The target was a DNA gyrase inhibitor from Pseudonocardia sulfidoxydans, or possibly one domain of it. Its site combined a largely nonpolar patch across helices and strands with acidic side chains and neighboring loops.

Target sequence: MGITYIAAPHVTQRPAQPYIFTTREVTTTTIGEIADRIPELLGWLAGRGITPAGAPFLRYLTVDTDGKLLVEAGVPVAEPVEGDENVDVGVLPAGRYAGLTHRGHPDELVQATTELQAWADEQGLTVDRTHDGRWSCRLELFHTHPAEVPIDAWVTELAFELAD

Starting binder, an 80-residue helical miniprotein: MSERERRLLEENPYSPWLWRGQYYSARGLEKAIEEGAPREEIERLASLLRAKYERSRRYPGLGEYLKRRYEEAMRRLAAQ

Co-folded model of the target and the binder:
Amino acid sequence: MGITYIAAPHVTQRPAQPYIFTTREVTTTTIGEIADRIPELLGWLAGRGITPAGAPFLRYLTVDTDGKLLVEAGVPVAEPVEGDENVDVGVLPAGRYAGLTHRGHPDELVQATTELQAWADEQGLTVDRTHDGRWSCRLELFHTHPAEVPIDAWVTELAFELAD
Amino acid sequence: MSERERRLLEENPYSPWLWRGQYYSARGLEKAIEEGAPREEIERLASLLRAKYERSRRYPGLGEYLKRRYEEAMRRLAAQ
């Protein structure tokens, strides 16, 4: 049975989205080092009585050809908040995105990522990235609570900001 | 586990999100083996994954899942 999409590749409009984040340089084998910051960010908001405005996510700022990545772990918030020495604040860009929503085991996300890029190419859409791997906004959003939903039923959204 | 880490887990209702990073840690070890990374790097990633699944015992099923992925990865390494 092939990959299951709750939402197959499509274009969507996203509003500007305030968020908190932290950033790490990682490699394709050490992404866990930035992903492990998500519960710290959620705890940081909880300590301030702030409810997240949506799914936590990874934002890939750079993905270079030798496997070095600059990645943010992020949590959206309804209104801008004041950061501190450990937590930064920002706004995800408003604009058009190519996206999909996958249901299944995260091992399938490499294939899902490839299919999203191939779909965008087939549609004549330009993903906003440079040839040297800088992305305007590339998101991997985690819509399911990972300890309450079996790993083969996790829901993950991918979103690539489009250039005009 | 440090006292700070233990306190964060006990006081943070979102600490089960560690599953997400631990999936990536298991996948990172597997990828290093598949790509033929230096043995020293593979052993470092393996040691980190072992530490993580021991810390995950409070989340039933997670530690067992990570242990299975670790053991399968090490079997693949031994077959190389």

All structures and effects on binding described here were computed, and none was measured in a laboratory. Each step made replacements in the best binder so far, called the baseline.

## Step 1: N12E/Y24M

N12E/Y24M came out behind in the prediction. Binder N12, in a loop, had no stable contact, but Y24, on the second helix, lay against target I31, A35 and L58 and hydrogen-bonded to E140. Methionine cannot replace that hydroxyl, which may explain why no reliable bound arrangement emerged.

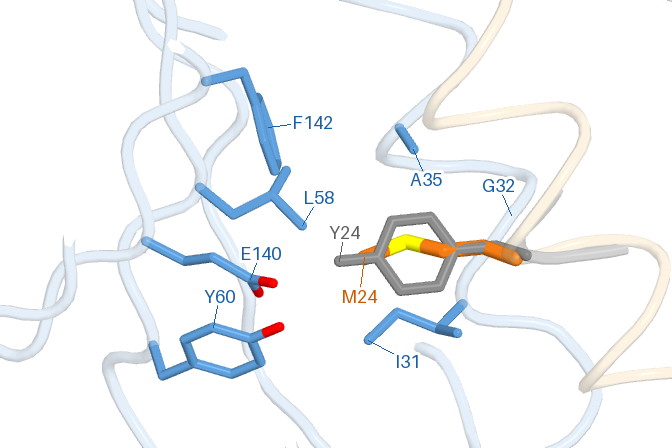
Y24M near target I31, L58 and E140, with the old side chain gray, the new one orange and target residues blue. These views use one predicted model apiece and draw its polar contacts as dashes; a bond that most other predictions lack is treated as absent in the text.

## Step 2: G28A/Y65R

With G28A/Y65R, computed binding went down sharply. Binder G28 had only grazed target T29, while Y65, on the fourth helix, rested on target I151. A charged arginine may suit that nonpolar partner poorly, although the resulting model was too uncertain to show it.

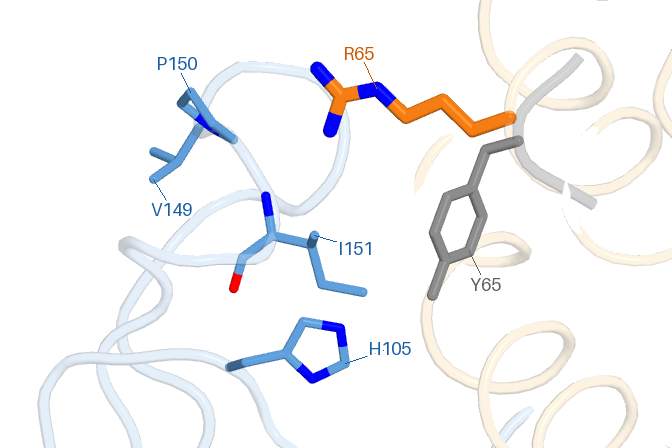
Y65R near target H105 and I151.

## Step 3: G28A/K31R

The calculation strongly disfavored G28A/K31R and could not place the binder with confidence. Binder K31 had leaned on target loop residues T28 and T29. Arginine kept the charge, so suspicion fell on its broader tip or on the methyl group added at binder position 28.

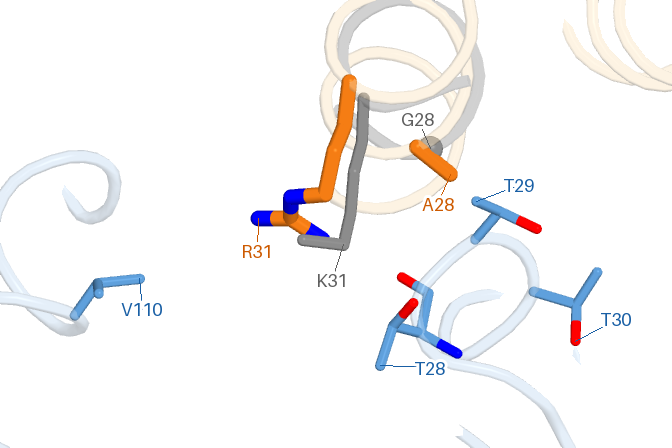
K31R and G28A, laid onto the earlier design's pose, near target T28 and T29.

## Step 4: R44F/K52A

R44F/K52A was predicted to be very harmful. On the binder's third helix, R44 had brushed target T30 and K52 had formed a salt bridge with target D36. Alanine cannot pair with an acid, one plausible reason that the docking became uncertain.

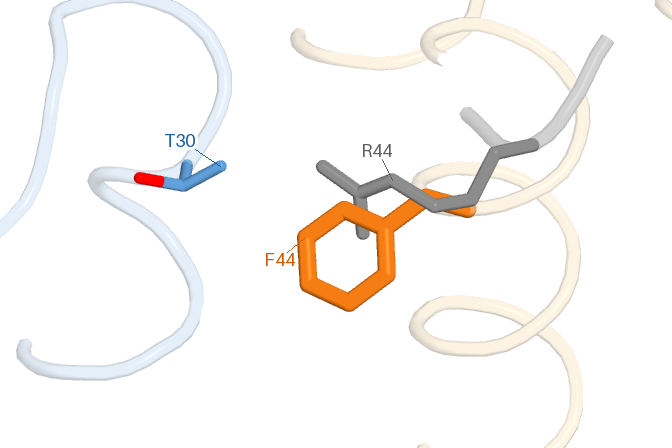
R44F near target T30.

## Step 5: L18A/K52I

L18A/K52I fell far behind in the prediction, with no dependable model of the complex. Alanine shortened binder L18, which had covered target P39, and isoleucine removed the charge facing target D36. Either loss could have mattered.

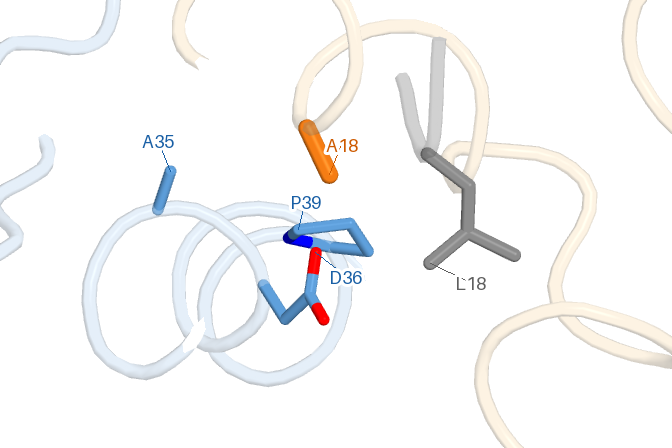
L18A near target D36 and P39.

## Step 6: R20F/G21T

Computed binding dropped steeply with R20F/G21T, leaving the binder's position unresolved. Binder R20 had paired with target E140, hydrogen-bonded to T156 and lain against F142 and W154. Phenylalanine offered no polar group, while threonine may have crowded the spot where binder G21 approached target G32, A35 and D36.

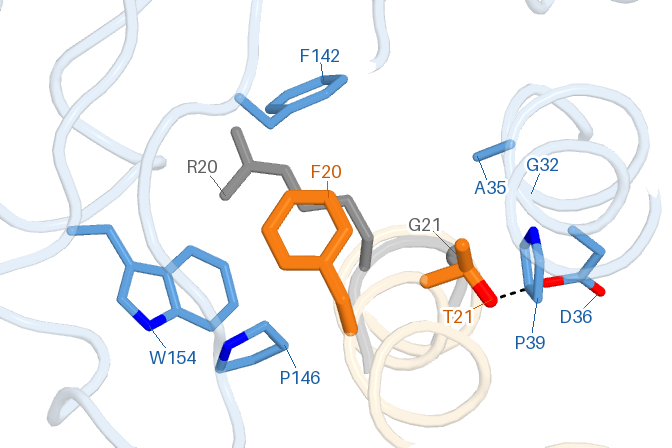
R20F and G21T near target A35, D36, F142 and W154.

## Step 7: Y14M/Y23K

Y14M/Y23K was heavily disfavored by the calculation. Binder Y14 had touched target L42, and Y23 had nestled against target P106 and W154 while hydrogen-bonding to D107 and its backbone. No trustworthy complex emerged, perhaps because flexible chains substituted poorly for flat rings.

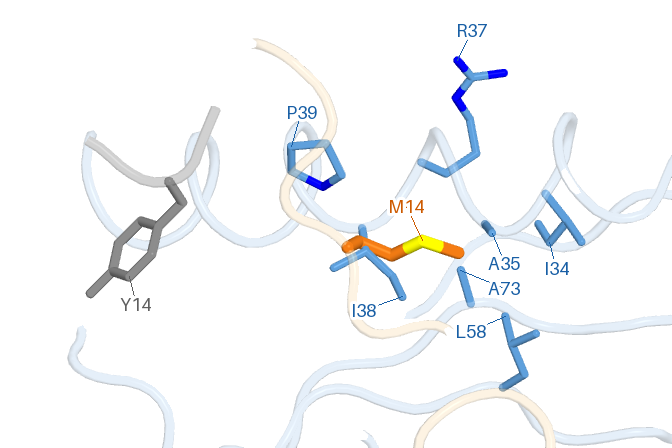
Y14M, laid onto the earlier design's pose, near target I38 and P39.

## Step 8: Y23F/L45D

The prediction put Y23F/L45D far behind and gave no convincing placement. Phenylalanine kept the ring at binder position 23 but lacked the hydroxyl for bonding to target D107. Binder L45 had scarcely reached target T29 and T30, though a charge there might have unsettled the binder's own fold.

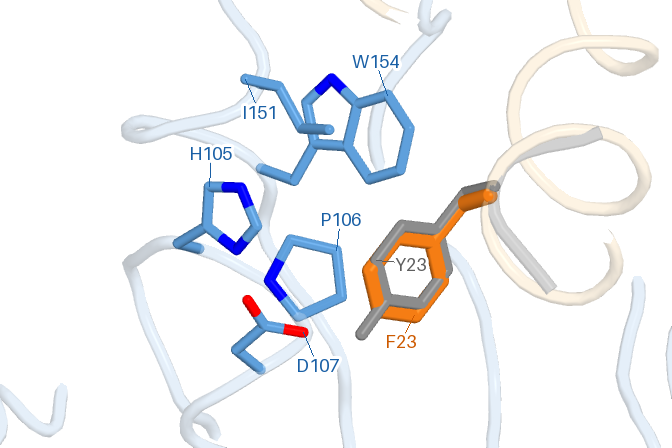
Y23F near target P106, D107 and W154.

## Step 9: Y24I/S25Q

Y24I/S25Q was predicted to do serious harm, and the bound arrangement was again unclear. Like methionine earlier, isoleucine at binder position 24 could not hydrogen-bond to target E140, hinting that nonpolar bulk was insufficient. Glutamine also needed more room than binder S25, which had skimmed target G32.

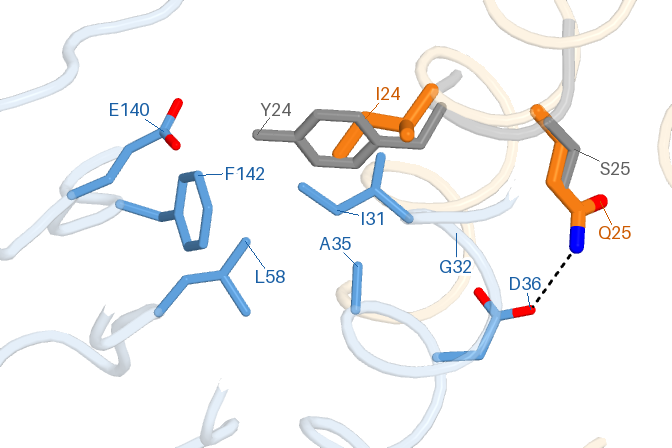
Y24I and S25Q near target I31, G32 and E140.

## Step 10: K31M/K52R

For K31M/K52R, computed binding went far down, without a credible complex. Methionine removed the binder's charge beside target T28 and T29, whereas arginine could in principle still have paired with target D36. The old contacts did not readily explain so large a loss.

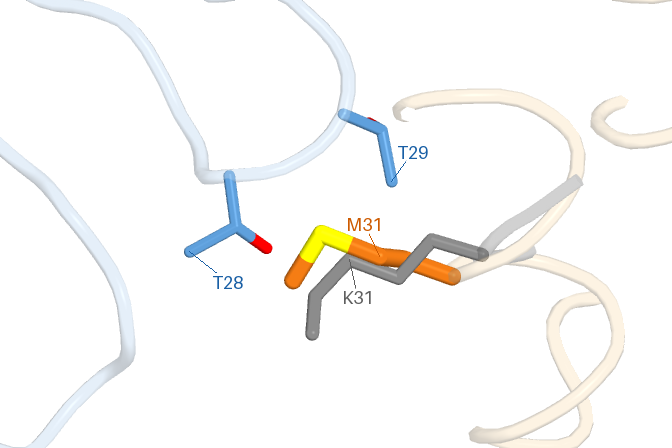
K31M near target T28 and T29.

## Step 11: W17V/A32Q

W17V/A32Q was disfavored by the calculation. Binder W17 had spread across target I38, P39, L42, P56, F142, H145 and P146, but valine reached only I38, P56 and F142. Binder Q32 gained a hydrogen bond to target T29, which alanine had merely grazed. That gain apparently could not offset the smaller footprint, and binder Y24 and K31 also lost touch with target A35 and T28, respectively.

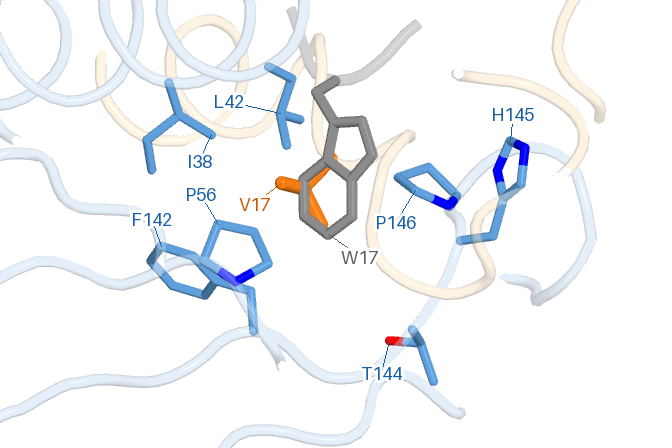
W17V near target I38, L42, P56 and F142.

## Step 12: N12D/S15G

N12D/S15G came out ahead in the prediction and became the baseline. Neither new residue held a stable target contact, and binder S15 had only brushed target P39. Elsewhere, binder Y14 gained target P39 and A46, while binder W19, R20 and Y23 lost contact with target A147, T156 and W154, respectively. The replacements may have adjusted the start of the second helix, but the contacts gave no clear explanation.

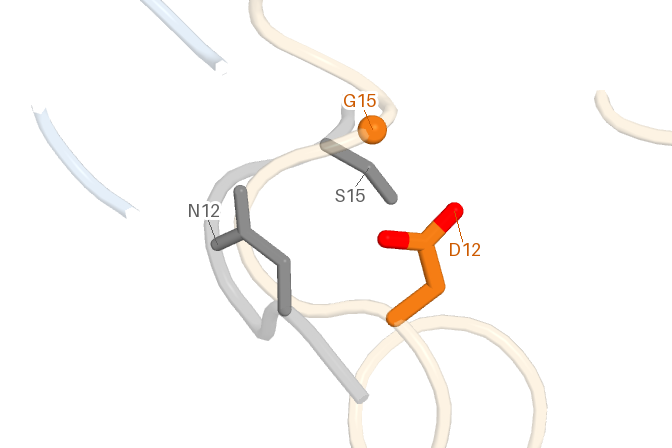
N12D and S15G, with the old binder laid onto the new pose and no target residue close enough to draw.

## Step 13: R27D/A32P

R27D/A32P was predicted to be severely harmful, with no secure placement. Binder R27 had lightly touched target D107 and V110, so aspartate risked repelling D107. Proline at binder position 32, near target T29, may also have disrupted the second helix.

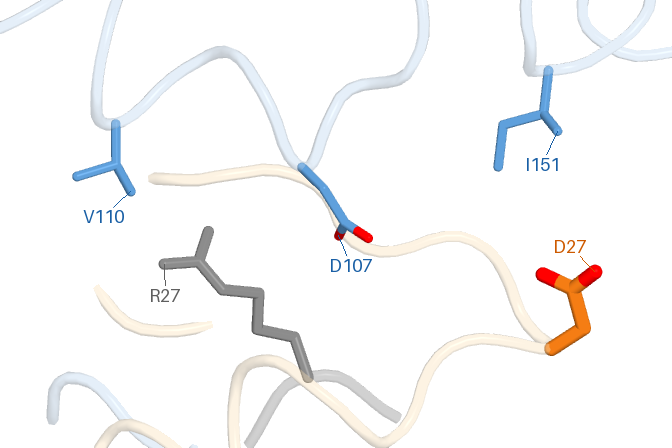
R27D, laid onto the earlier design's pose, near target D107 and V110.

## Step 14: W19L/R20F

W19L/R20F came out far behind in the prediction. Binder W19 had contacted target P146, I151 and W154, whereas leucine kept only P146. Binder F20 lay against target F142, P146 and W154 but gave up the salt bridge to E140. Binder Y65 gained target H105, yet binder L9, Y14 and W17 each lost some packing. The smaller side chain at 19 and the missing polar group at 20 were both plausible causes.

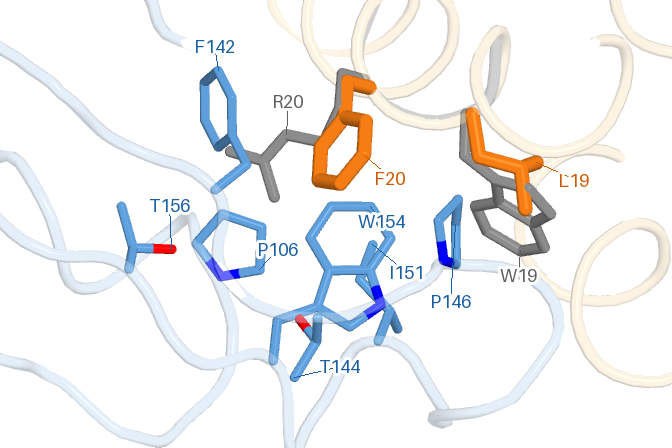
R20F and W19L near target F142, P146, I151 and W154.

## Step 15: L8I/R20Y

Computed binding went up with L8I/R20Y, which was carried forward. Binder position 8, on the first helix, had no lasting target contact before or after. Y20 gave up the salt bridge to target E140, but its ring met F142, P146 and W154, and it hydrogen-bonded to T144 and its backbone. Binder Y23 regained target W154, although W17 lost target F142 and Y24 lost target A35 and L58.

Phenylalanine had reached the same ring partners, suggesting that the hydroxyl mattered. The accompanying replacements differed, however, so this remained an inference.

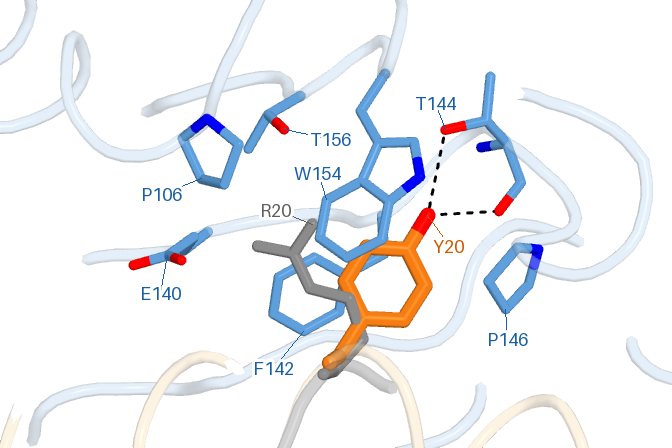
R20Y near target F142, T144, P146 and W154.

## Step 16: Y14R/K52I

The calculation strongly disfavored Y14R/K52I and found no reliable docking. Binder Y14 had by then covered target P39, L42, G43 and A46, a nonpolar stretch probably ill suited to arginine. Isoleucine also removed binder K52's salt bridges with target E33 and D36.

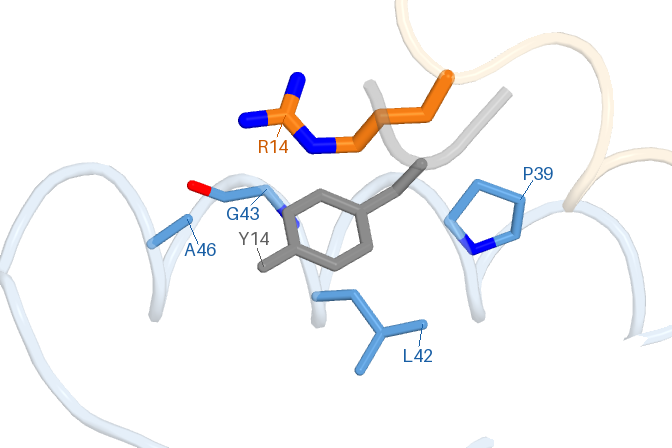
Y14R near target P39, L42, G43 and A46.

## Step 17: G63R/R68E

G63R/R68E was predicted to be helpful and became the baseline. Neither position on the binder's fourth helix touched the target consistently, before or after, so contacts did not explain the gain. Replacing glycine may have steadied the helix.

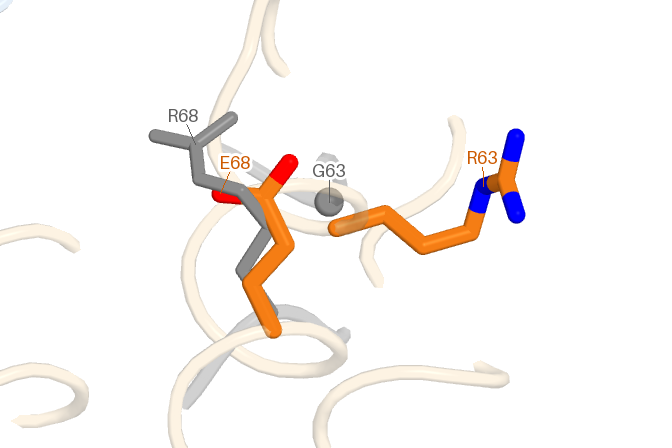
G63R and R68E, with no target residue close enough to draw.

## What the predictions favored

The best design carried L8I/N12D/S15G/R20Y/G63R/R68E. It came out far ahead of the start in the prediction, with a confidently modelled interface.

Final sequence: MSERERRILEEDPYGPWLWYGQYYSARGLEKAIEEGAPREEIERLASLLRAKYERSRRYPGLREYLKERYEEAMRRLAAQ

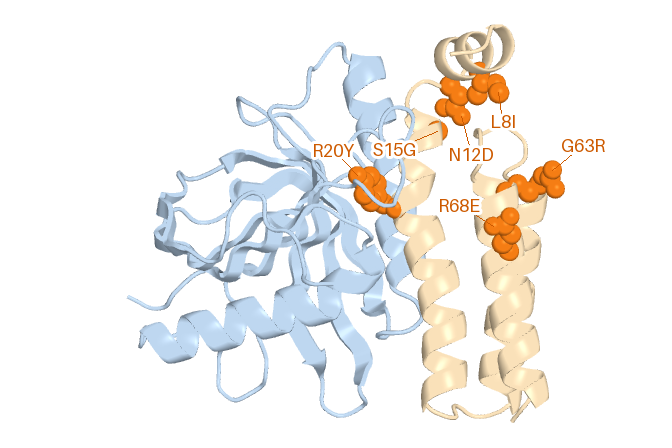
The whole final complex, with the target pale blue, the binder pale orange and side chains that differ from the start as orange spheres.

The predictions favored large aromatic side chains along the binder's second helix. Y14 and W17 covered the target's nonpolar patch around P39 and L42, supported by L18, while W19 met target P146, I151 and W154. Tyrosine suited places where packing and hydrogen bonding came together: binder Y20 at target T144, Y23 at D107 and Y24 at E140.

Around that core, the favored design kept binder K31 against target T28 and T29, and Y65 against target H105 and I151. Positive charges faced the target's acids, with binder K52 at E33 and D36, and R69 at D107. Binder Q22 also hydrogen-bonded to target D36.

Replacements always came in pairs, so individual effects remained uncertain. Taken together, the predictions argued against shrinking the tryptophans, removing the interface tyrosines or their hydroxyls, replacing K31 or K52, putting an acid beside target D107, or introducing proline into the second helix.